# Nanobody substitutions against a prolyl 4-hydroxylase domain protein

The binder covers a surface of strands and adjoining loops in the N-terminal half of its target, a prolyl 4-hydroxylase alpha subunit Fe(2+) 2OG dioxygenase domain-containing protein from Gammaproteobacteria. All structures and binding effects here are computed estimates that only experiments could confirm.

Target sequence: MALNVKTRILFYSKRLSIYLVRYPEGHKVVPHVDMVSEGRLYKLNCVLVKPKTGGEFTCEKNVFNLFGRVILFRPDLYQHRVSKIERGNRWLLSFALTQN

Starting nanobody (VHH) sequence: QVQLQESGGGLVQTGGSLRLSCKASGRSIKDLNIAWSRQAPGKQREFVASIGRFPPLMYYSGSVKGRFTVSRDNAKETVYLQMNDLKPEDSAVYYCAASDGNPPPAFSDDFYYWGRGTQVTVSS

Predicted structure:
């Protein structure tokens, strides 16, 4: 499989999870929402390495988005996607917070 | 090796409901990410919903958000897809798929084990 996403869990608790994720060339993230069984879900995504082309994040509504580099949003409310990575890799540090 | 068997498909009228089941054997489903995909004739297979092993987040395509719910019963080694407010566009063969990567992906390319599928037909 040429399209393997690699993920390392740096920290995990009931309310906070931190991942380091590498998305390879050719990969895309289809439009979707993320849900928890109860409460609210927030994600703060820090793009450590942008691909040369492609791999652009789009969300229906963000709390904020600093040039596609630091993105805070409600993945449980708003559909989001990442376009196909045409060249390079996308490295992401992702903080997922669940809140009552 | 993981083996997956879908069940619960059938014919239903627009606005109706169905519940699909994906039963796993070979490995415990608590250790697997499980996704549902669907394929209509002449179309590419598309992601529907998934539930992760760690963390146990649930993912839904925009087309099914608010209508479909994925859930897991570890004791029965089964993942369910509850499909409500069905539309003719939902007609397809539904497949469950499994992987052991982290985190659970909302993308079909990361799934290694696939079931045989179950037909869902929604009449007008």
């Amino acid at each position: 499989m040429a399209l393997n996403v690699k993920t390392r869990i740096l920290f995990y608790s009931k309310r906070l999870s931190i991942y380091l994720v590498r998305y390879p060339e050719g990969h895309k993230v289809v439009p979707h929402v993320d849900m928890v069984s109860e409460g609210r879900l927030y994600k703060l995504n820090c793009v450590l390495v942008k691909p040369k082309t492609g791999g652009e994040f789009t969300c229906e509504k963000n709390v904020f988005n600093l040039f596609g580099r630091v993105i805070l949003f409600r993945p449980d409310l708003y559909q989001h996607r990442v376009s196909k990575i045409e060249r390079g890799n996308r490295w992401l540090l992702s903080f997922a917070l669940t809140q009552n | 090796q993981v083996q997956l068997q879908e069940s619960g498909g059938g014919l239903v009228q627009t606005g109706g409901s169905l519940r699909l089941s994906c039963k796993a054997s070979g490995r415990s489903i608590k250790d697997l990410n499980i996704a549902w995909s669907r394929q209509a004739p002449g179309k590419q297979r598309e992601f529907v919903a998934s539930i992760g092993r760690f963390p146990p987040l649930m993912y839904y395509s925009g087309s099914v958000k608010g209508r479909f719910t994925v859930s897991r019963d570890n004791a029965k080694e089964t993942v369910y897809l509850q499909m409500n407010d069905l539309k003719p566009e939902d007609s397809a063969v539904y497949y469950c798929a499994a992987s052991d990567g982290n985190p659970p992906p909302a993308f079909s390319d990361d799934f290694y084990y696939w079931g045989r599928g179950t037909q869902v037909t929604v009449s007008s």

Numbering runs sequentially along each chain and follows no antibody scheme. In the starting design, binder Met58 and Tyr60 form backbone hydrogen bonds with the target strand at Met35 and Val33, respectively. Binder Phe54 and Pro55, in CDR2, rest against target Tyr12, while CDR3 reaches target Thr7, Ile9, Val29 and His32. Each candidate is made from the best design so far and compared with it.

## Ala106Asn

With Ala106Asn, the binder is expected to bind less tightly. The original alanine, in CDR3, rests against target His32, but the asparagine variant cannot be placed reliably, so its contacts are unknown. A polar amide may be costly to shield from water here, or may disturb the loop. Alanine stays.

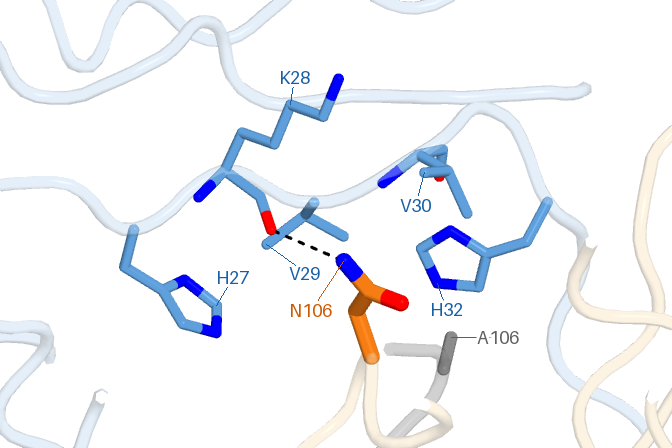
Ala106Asn near target Val29, Val30 and His32, with the old side chain gray, the new one orange and target residues blue, as in all close-ups. Each close-up shows one of several predicted models, with close polar atoms joined by dashes; the text counts only contacts that most of the models share.

## Ala106Leu

Our model suggests that Ala106Leu has little effect on recognition of the target. Leucine leans on target His32 just as alanine does. Since leucine and asparagine are similar in size, bulk alone seems an unlikely reason for the previous result. The substitution is not kept.

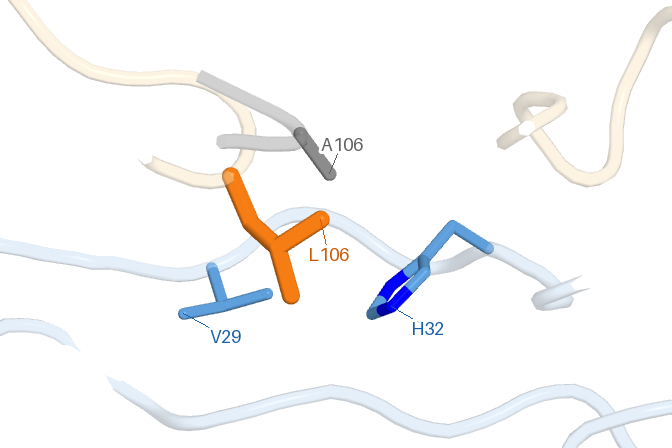
Ala106Leu beside target Val29 and His32.

## Pro56Asp

Following Pro56Asp, the complex shows greatly improved predicted binding. The CDR2 proline only grazes target Tyr12, and aspartate makes no consistent contact with the target, so the contacts do not explain the gain. Removing the proline ring frees the backbone, which may let the loop settle more favorably. This candidate becomes the best design so far.

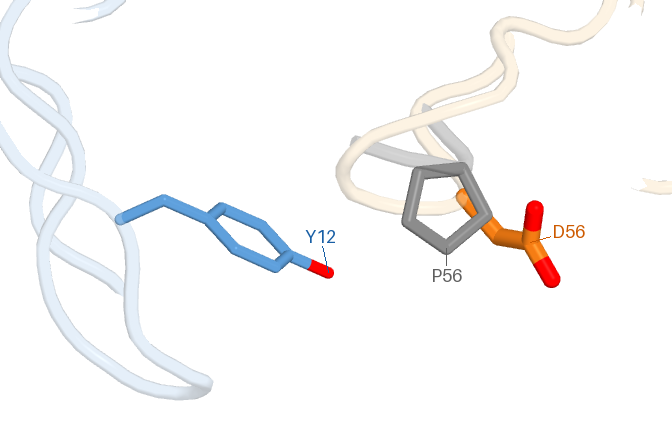
Pro56Asp with target Tyr12.

## Phe107Leu

The Phe107Leu substitution is roughly neutral for predicted affinity. In the Asp56 design, this CDR3 phenylalanine just brushes target Lys28, whereas leucine sits against target Val29 and His32. A branched hydrocarbon suits those neighbors, but the closer fit brings no clear benefit. Phenylalanine is retained.

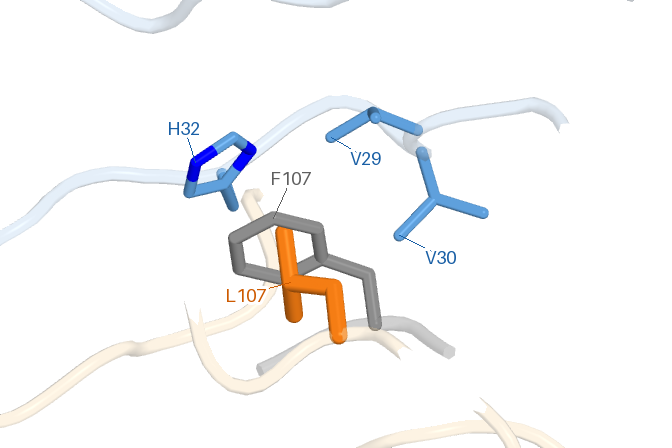
Phe107Leu alongside target Val29, Val30 and His32.

## Leu57Arg

The Leu57Arg mutation boosts predicted affinity. Leucine, in CDR2, makes only glancing contact with target Tyr19, Met35, Val36 and Leu41. Arginine lies against target Leu41, probably using the hydrocarbon part of its long side chain.

The gain comes even though arginine is close to the like charge of target Lys43 and binder Phe54 loses contact with target Ile9. Firmer packing may outweigh those costs. Arg57 joins Asp56 in the best design so far.

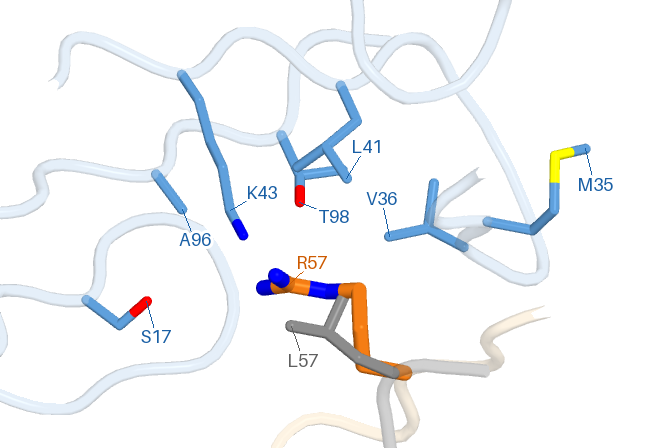
Leu57Arg among target Met35, Val36, Leu41 and Lys43.

## Phe54Asp

For Phe54Asp, predicted binding is lower. The CDR2 phenylalanine rests against target Tyr12, and aspartate replaces that packing with a hydrogen bond to the same residue. The bond apparently fails to repay the loss of nonpolar surface and the cost of drawing a carboxylate out of water. Phe54 stays.

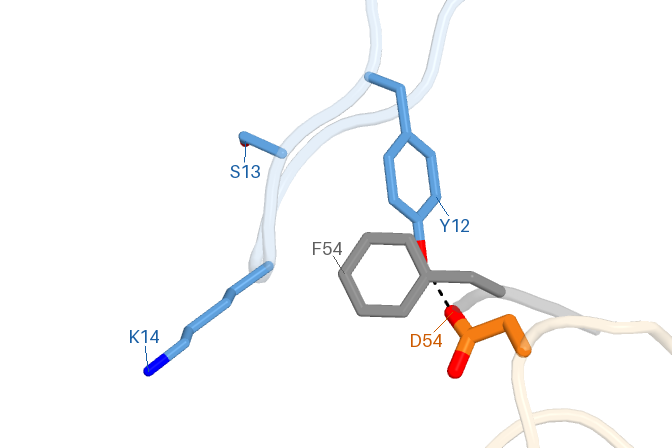
Phe54Asp near target Tyr12, Ser13 and Lys14.

## Arg57Gly

With Arg57Gly, the binder is expected to bind much less tightly. Glycine removes the side chain that lies against target Leu41, and the variant has no dependable modelled position on the target. Any relief from repulsion by target Lys43 seems to matter less than the lost packing or the added flexibility in CDR2. Arg57 is retained.

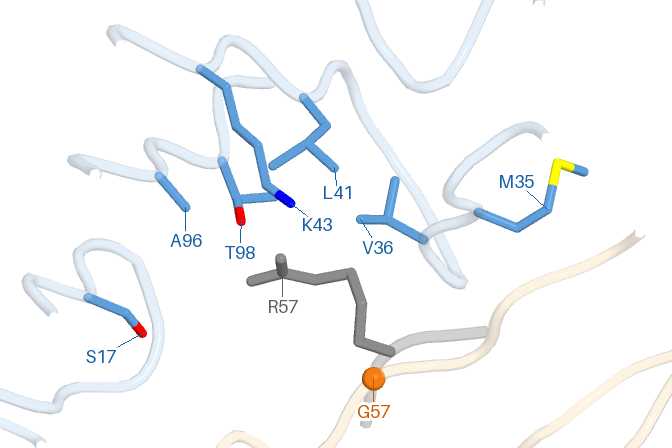
Arg57Gly with target Met35, Val36, Leu41 and Lys43.

## Pro104Tyr

Our model suggests that Pro104Tyr leaves recognition of the target about the same. The CDR3 proline has no persistent target contact, while tyrosine reaches target Tyr19, Val21 and Lys43 and hydrogen-bonds to the lysine.

Elsewhere, binder Phe54 regains target Ile9, binder Asp110 meets target Asn4, and binder Phe107 loses target Val30. The new contacts may be offset by giving up proline's rigidity. The substitution is not carried forward.

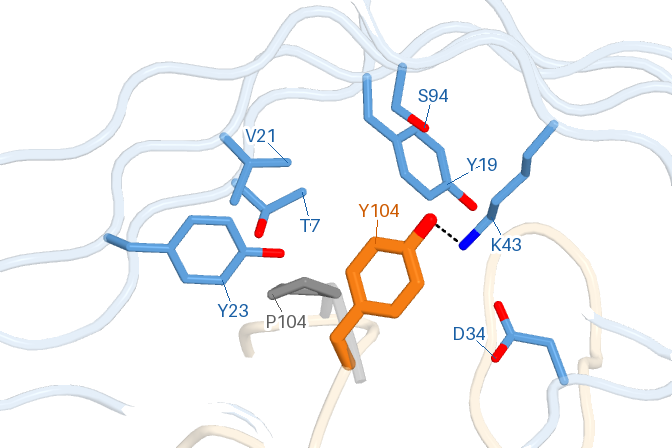
Pro104Tyr facing target Tyr19, Val21 and Lys43.

## Pro104Leu

Following Pro104Leu, the complex shows essentially unchanged predicted binding. Unlike proline, leucine settles against target Tyr19 and Val21, a chemically reasonable match. Both an aromatic and an aliphatic side chain can therefore reach this patch, yet neither offers a clear advantage. Pro104 remains.

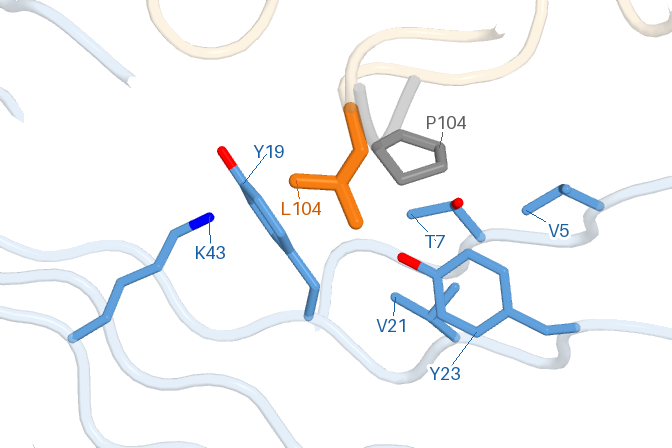
Pro104Leu next to target Tyr19 and Val21.

## Phe54Leu

The Phe54Leu substitution is about neutral with respect to predicted affinity. Leucine preserves the packing against target Tyr12, adds target Ile9, and hydrogen-bonds through its backbone to target Tyr19. Binder Asp110 also gains contact with target Asn4. Taken with the aspartate result, this suggests that nonpolar character matters more here than an aromatic ring. Phenylalanine is kept.

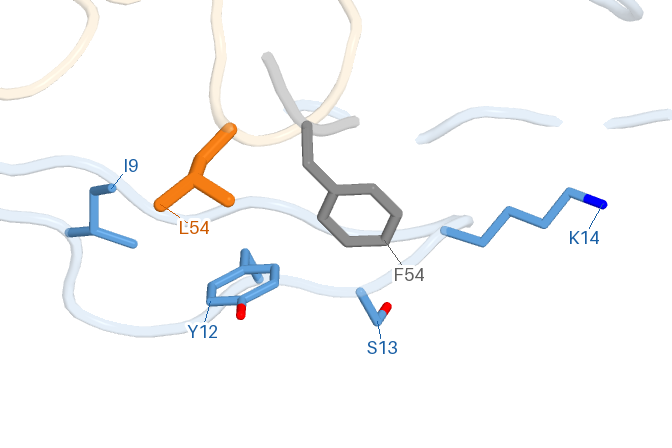
Phe54Leu beside target Ile9 and Tyr12.

## Phe107Thr

The Phe107Thr mutation largely spares predicted affinity. In the best design so far, phenylalanine covers target Val29, Val30 and His32, whereas the smaller threonine only skims target His27 and Lys28.

Meanwhile, binder Ala106 picks up target His32, and the backbone of binder Phe54 gains a hydrogen bond to target Tyr19. Either these contacts compensate or the ring contributes little. Threonine is not adopted.

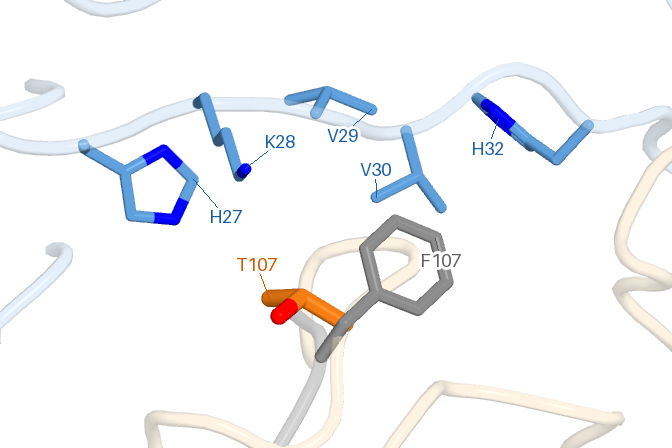
Phe107Thr near target His27, Lys28, Val29, Val30 and His32.

## Asp110His

For Asp110His, predicted binding is far lower. This CDR3 aspartate touches target Val5 and hydrogen-bonds to its backbone, while the histidine variant yields no trustworthy arrangement of the complex. A compact carboxylate is a good acceptor for a backbone amide, and a bulkier, mostly neutral ring may be unable to anchor the loop in that way. Asp110 stays.

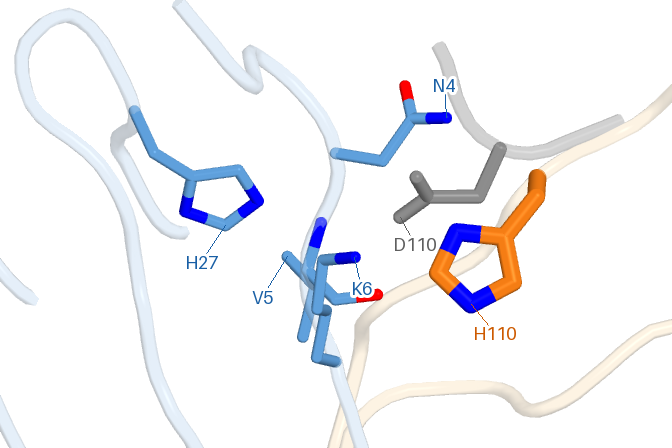
Asp110His, with the variant laid onto the earlier design's pose, near target Asn4, Val5 and Lys6.

## Pro55Val

With Pro55Val, the binder is expected to bind more tightly. By this stage the CDR2 proline only lightly contacts target Ser13 and Tyr19, whereas valine fits against target Tyr12.

Next door, binder Asp56 now contacts target Val36 and hydrogen-bonds to both the backbone and side chain of target Ser37, although binder Phe107 loses target Val30. Valine may help through its own packing and by letting the loop bring Asp56 into place. Val55 joins Asp56 and Arg57 in the best design so far.

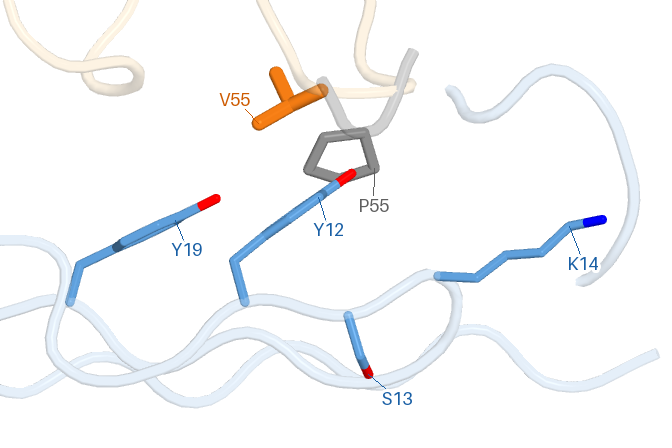
Pro55Val with target Tyr12, Ser13 and Tyr19.

## Phe107Leu with Val55 in place

Our model suggests that Phe107Leu again makes little difference to recognition of the target. Leucine keeps phenylalanine's contacts with target Val29 and His32 and adds target Val30. Binder Asp110 regains its hydrogen bond to the target Val5 backbone, while binder Pro103 loses target Ile9. CDR3 seems able to trade contacts with little net effect. Phe107 is retained.

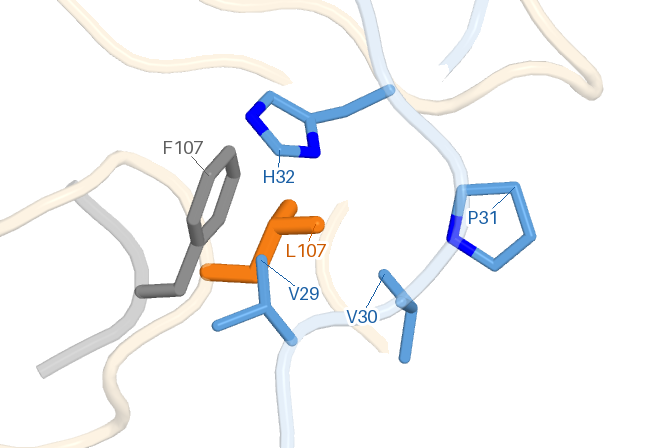
Phe107Leu in the Val55 design, beside target Val29, Val30 and His32.

## Ala106Phe

Following Ala106Phe, the complex shows much the same predicted binding. Alanine now has no lasting contact with the target, and phenylalanine finds none either, while binder Pro103 loses target Ile9. The ring appears to be tolerated without adding useful packing. Alanine stays.

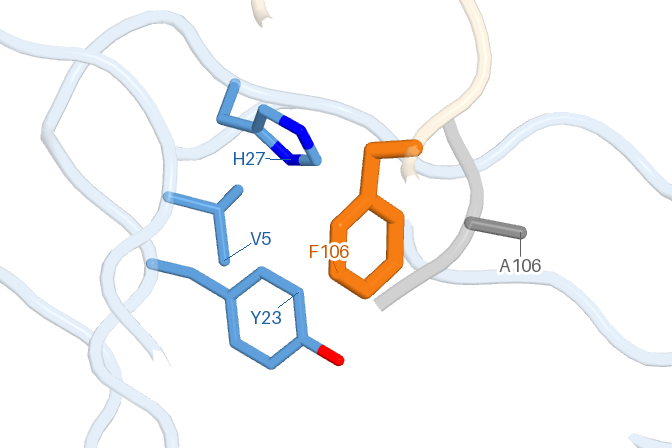
Ala106Phe shown with target Val5, Tyr23 and His27.

## Ser108Asn

The Ser108Asn substitution is approximately neutral for predicted affinity. The CDR3 serine rests against target Val5, and asparagine contacts target His27 instead. Both side chains are small and polar, and the swap appears to exchange one modest contact for another. Serine is kept.

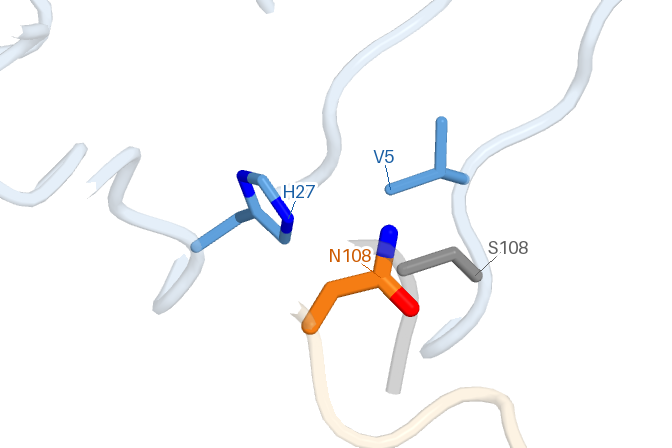
Ser108Asn with target Val5 and His27.

## Pro55Val+Pro56Asp+Leu57Arg

The best design overall carries Pro55Val+Pro56Asp+Leu57Arg, three consecutive substitutions in CDR2. It is predicted to bind far better than the starting nanobody, and its interface is modelled with confidence.

Final sequence: QVQLQESGGGLVQTGGSLRLSCKASGRSIKDLNIAWSRQAPGKQREFVASIGRFVDRMYYSGSVKGRFTVSRDNAKETVYLQMNDLKPEDSAVYYCAASDGNPPPAFSDDFYYWGRGTQVTVSS

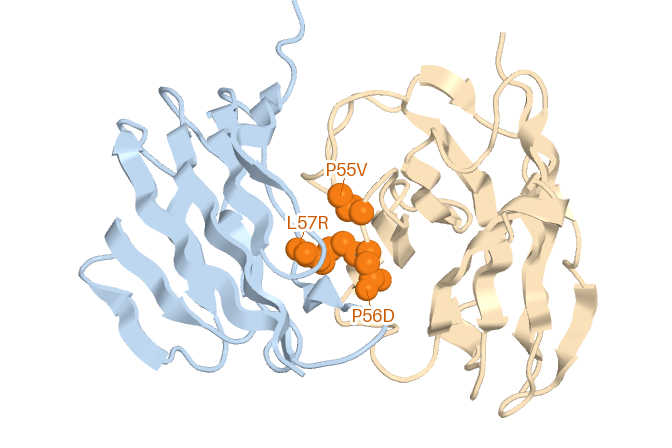
The whole final complex, with the target pale blue, the binder pale orange and the side chains that differ from the start shown as orange spheres.

## What the predictions favor for this target

The predictions favor a binder that pairs with the target strand and packs closely around it. In the final design, binder Met58, Tyr60 and Gly62 make backbone hydrogen bonds with target Met35, Val33 and Pro31, respectively. Binder Phe47, Tyr59 and Lys65 add contacts with target Val30, Asp34 and Val33. None of these binder positions is varied here, so their importance is inferred from the structure alone.

All the predicted gains come from CDR2. Binder position 54 favors a nonpolar side chain, phenylalanine or leucine, and position 55 favors valine against target Tyr12. Position 56 favors aspartate over proline, although that gain precedes its hydrogen bonds to target Ser37 and may partly reflect backbone freedom. Position 57 favors arginine, whose long side chain reaches target Val36 and Leu41.

In CDR3, the predictions favor keeping Asp110 beside target Asn4 and Val5. Binder positions 104, 107 and 108 tolerate the substitutions tried, and position 106 accepts nonpolar side chains of several sizes, but extra contacts in this loop bring no clear predicted gain. The binder substitutions to avoid are aspartate at 54, asparagine at 106 and, above all, glycine at 57 and histidine at 110.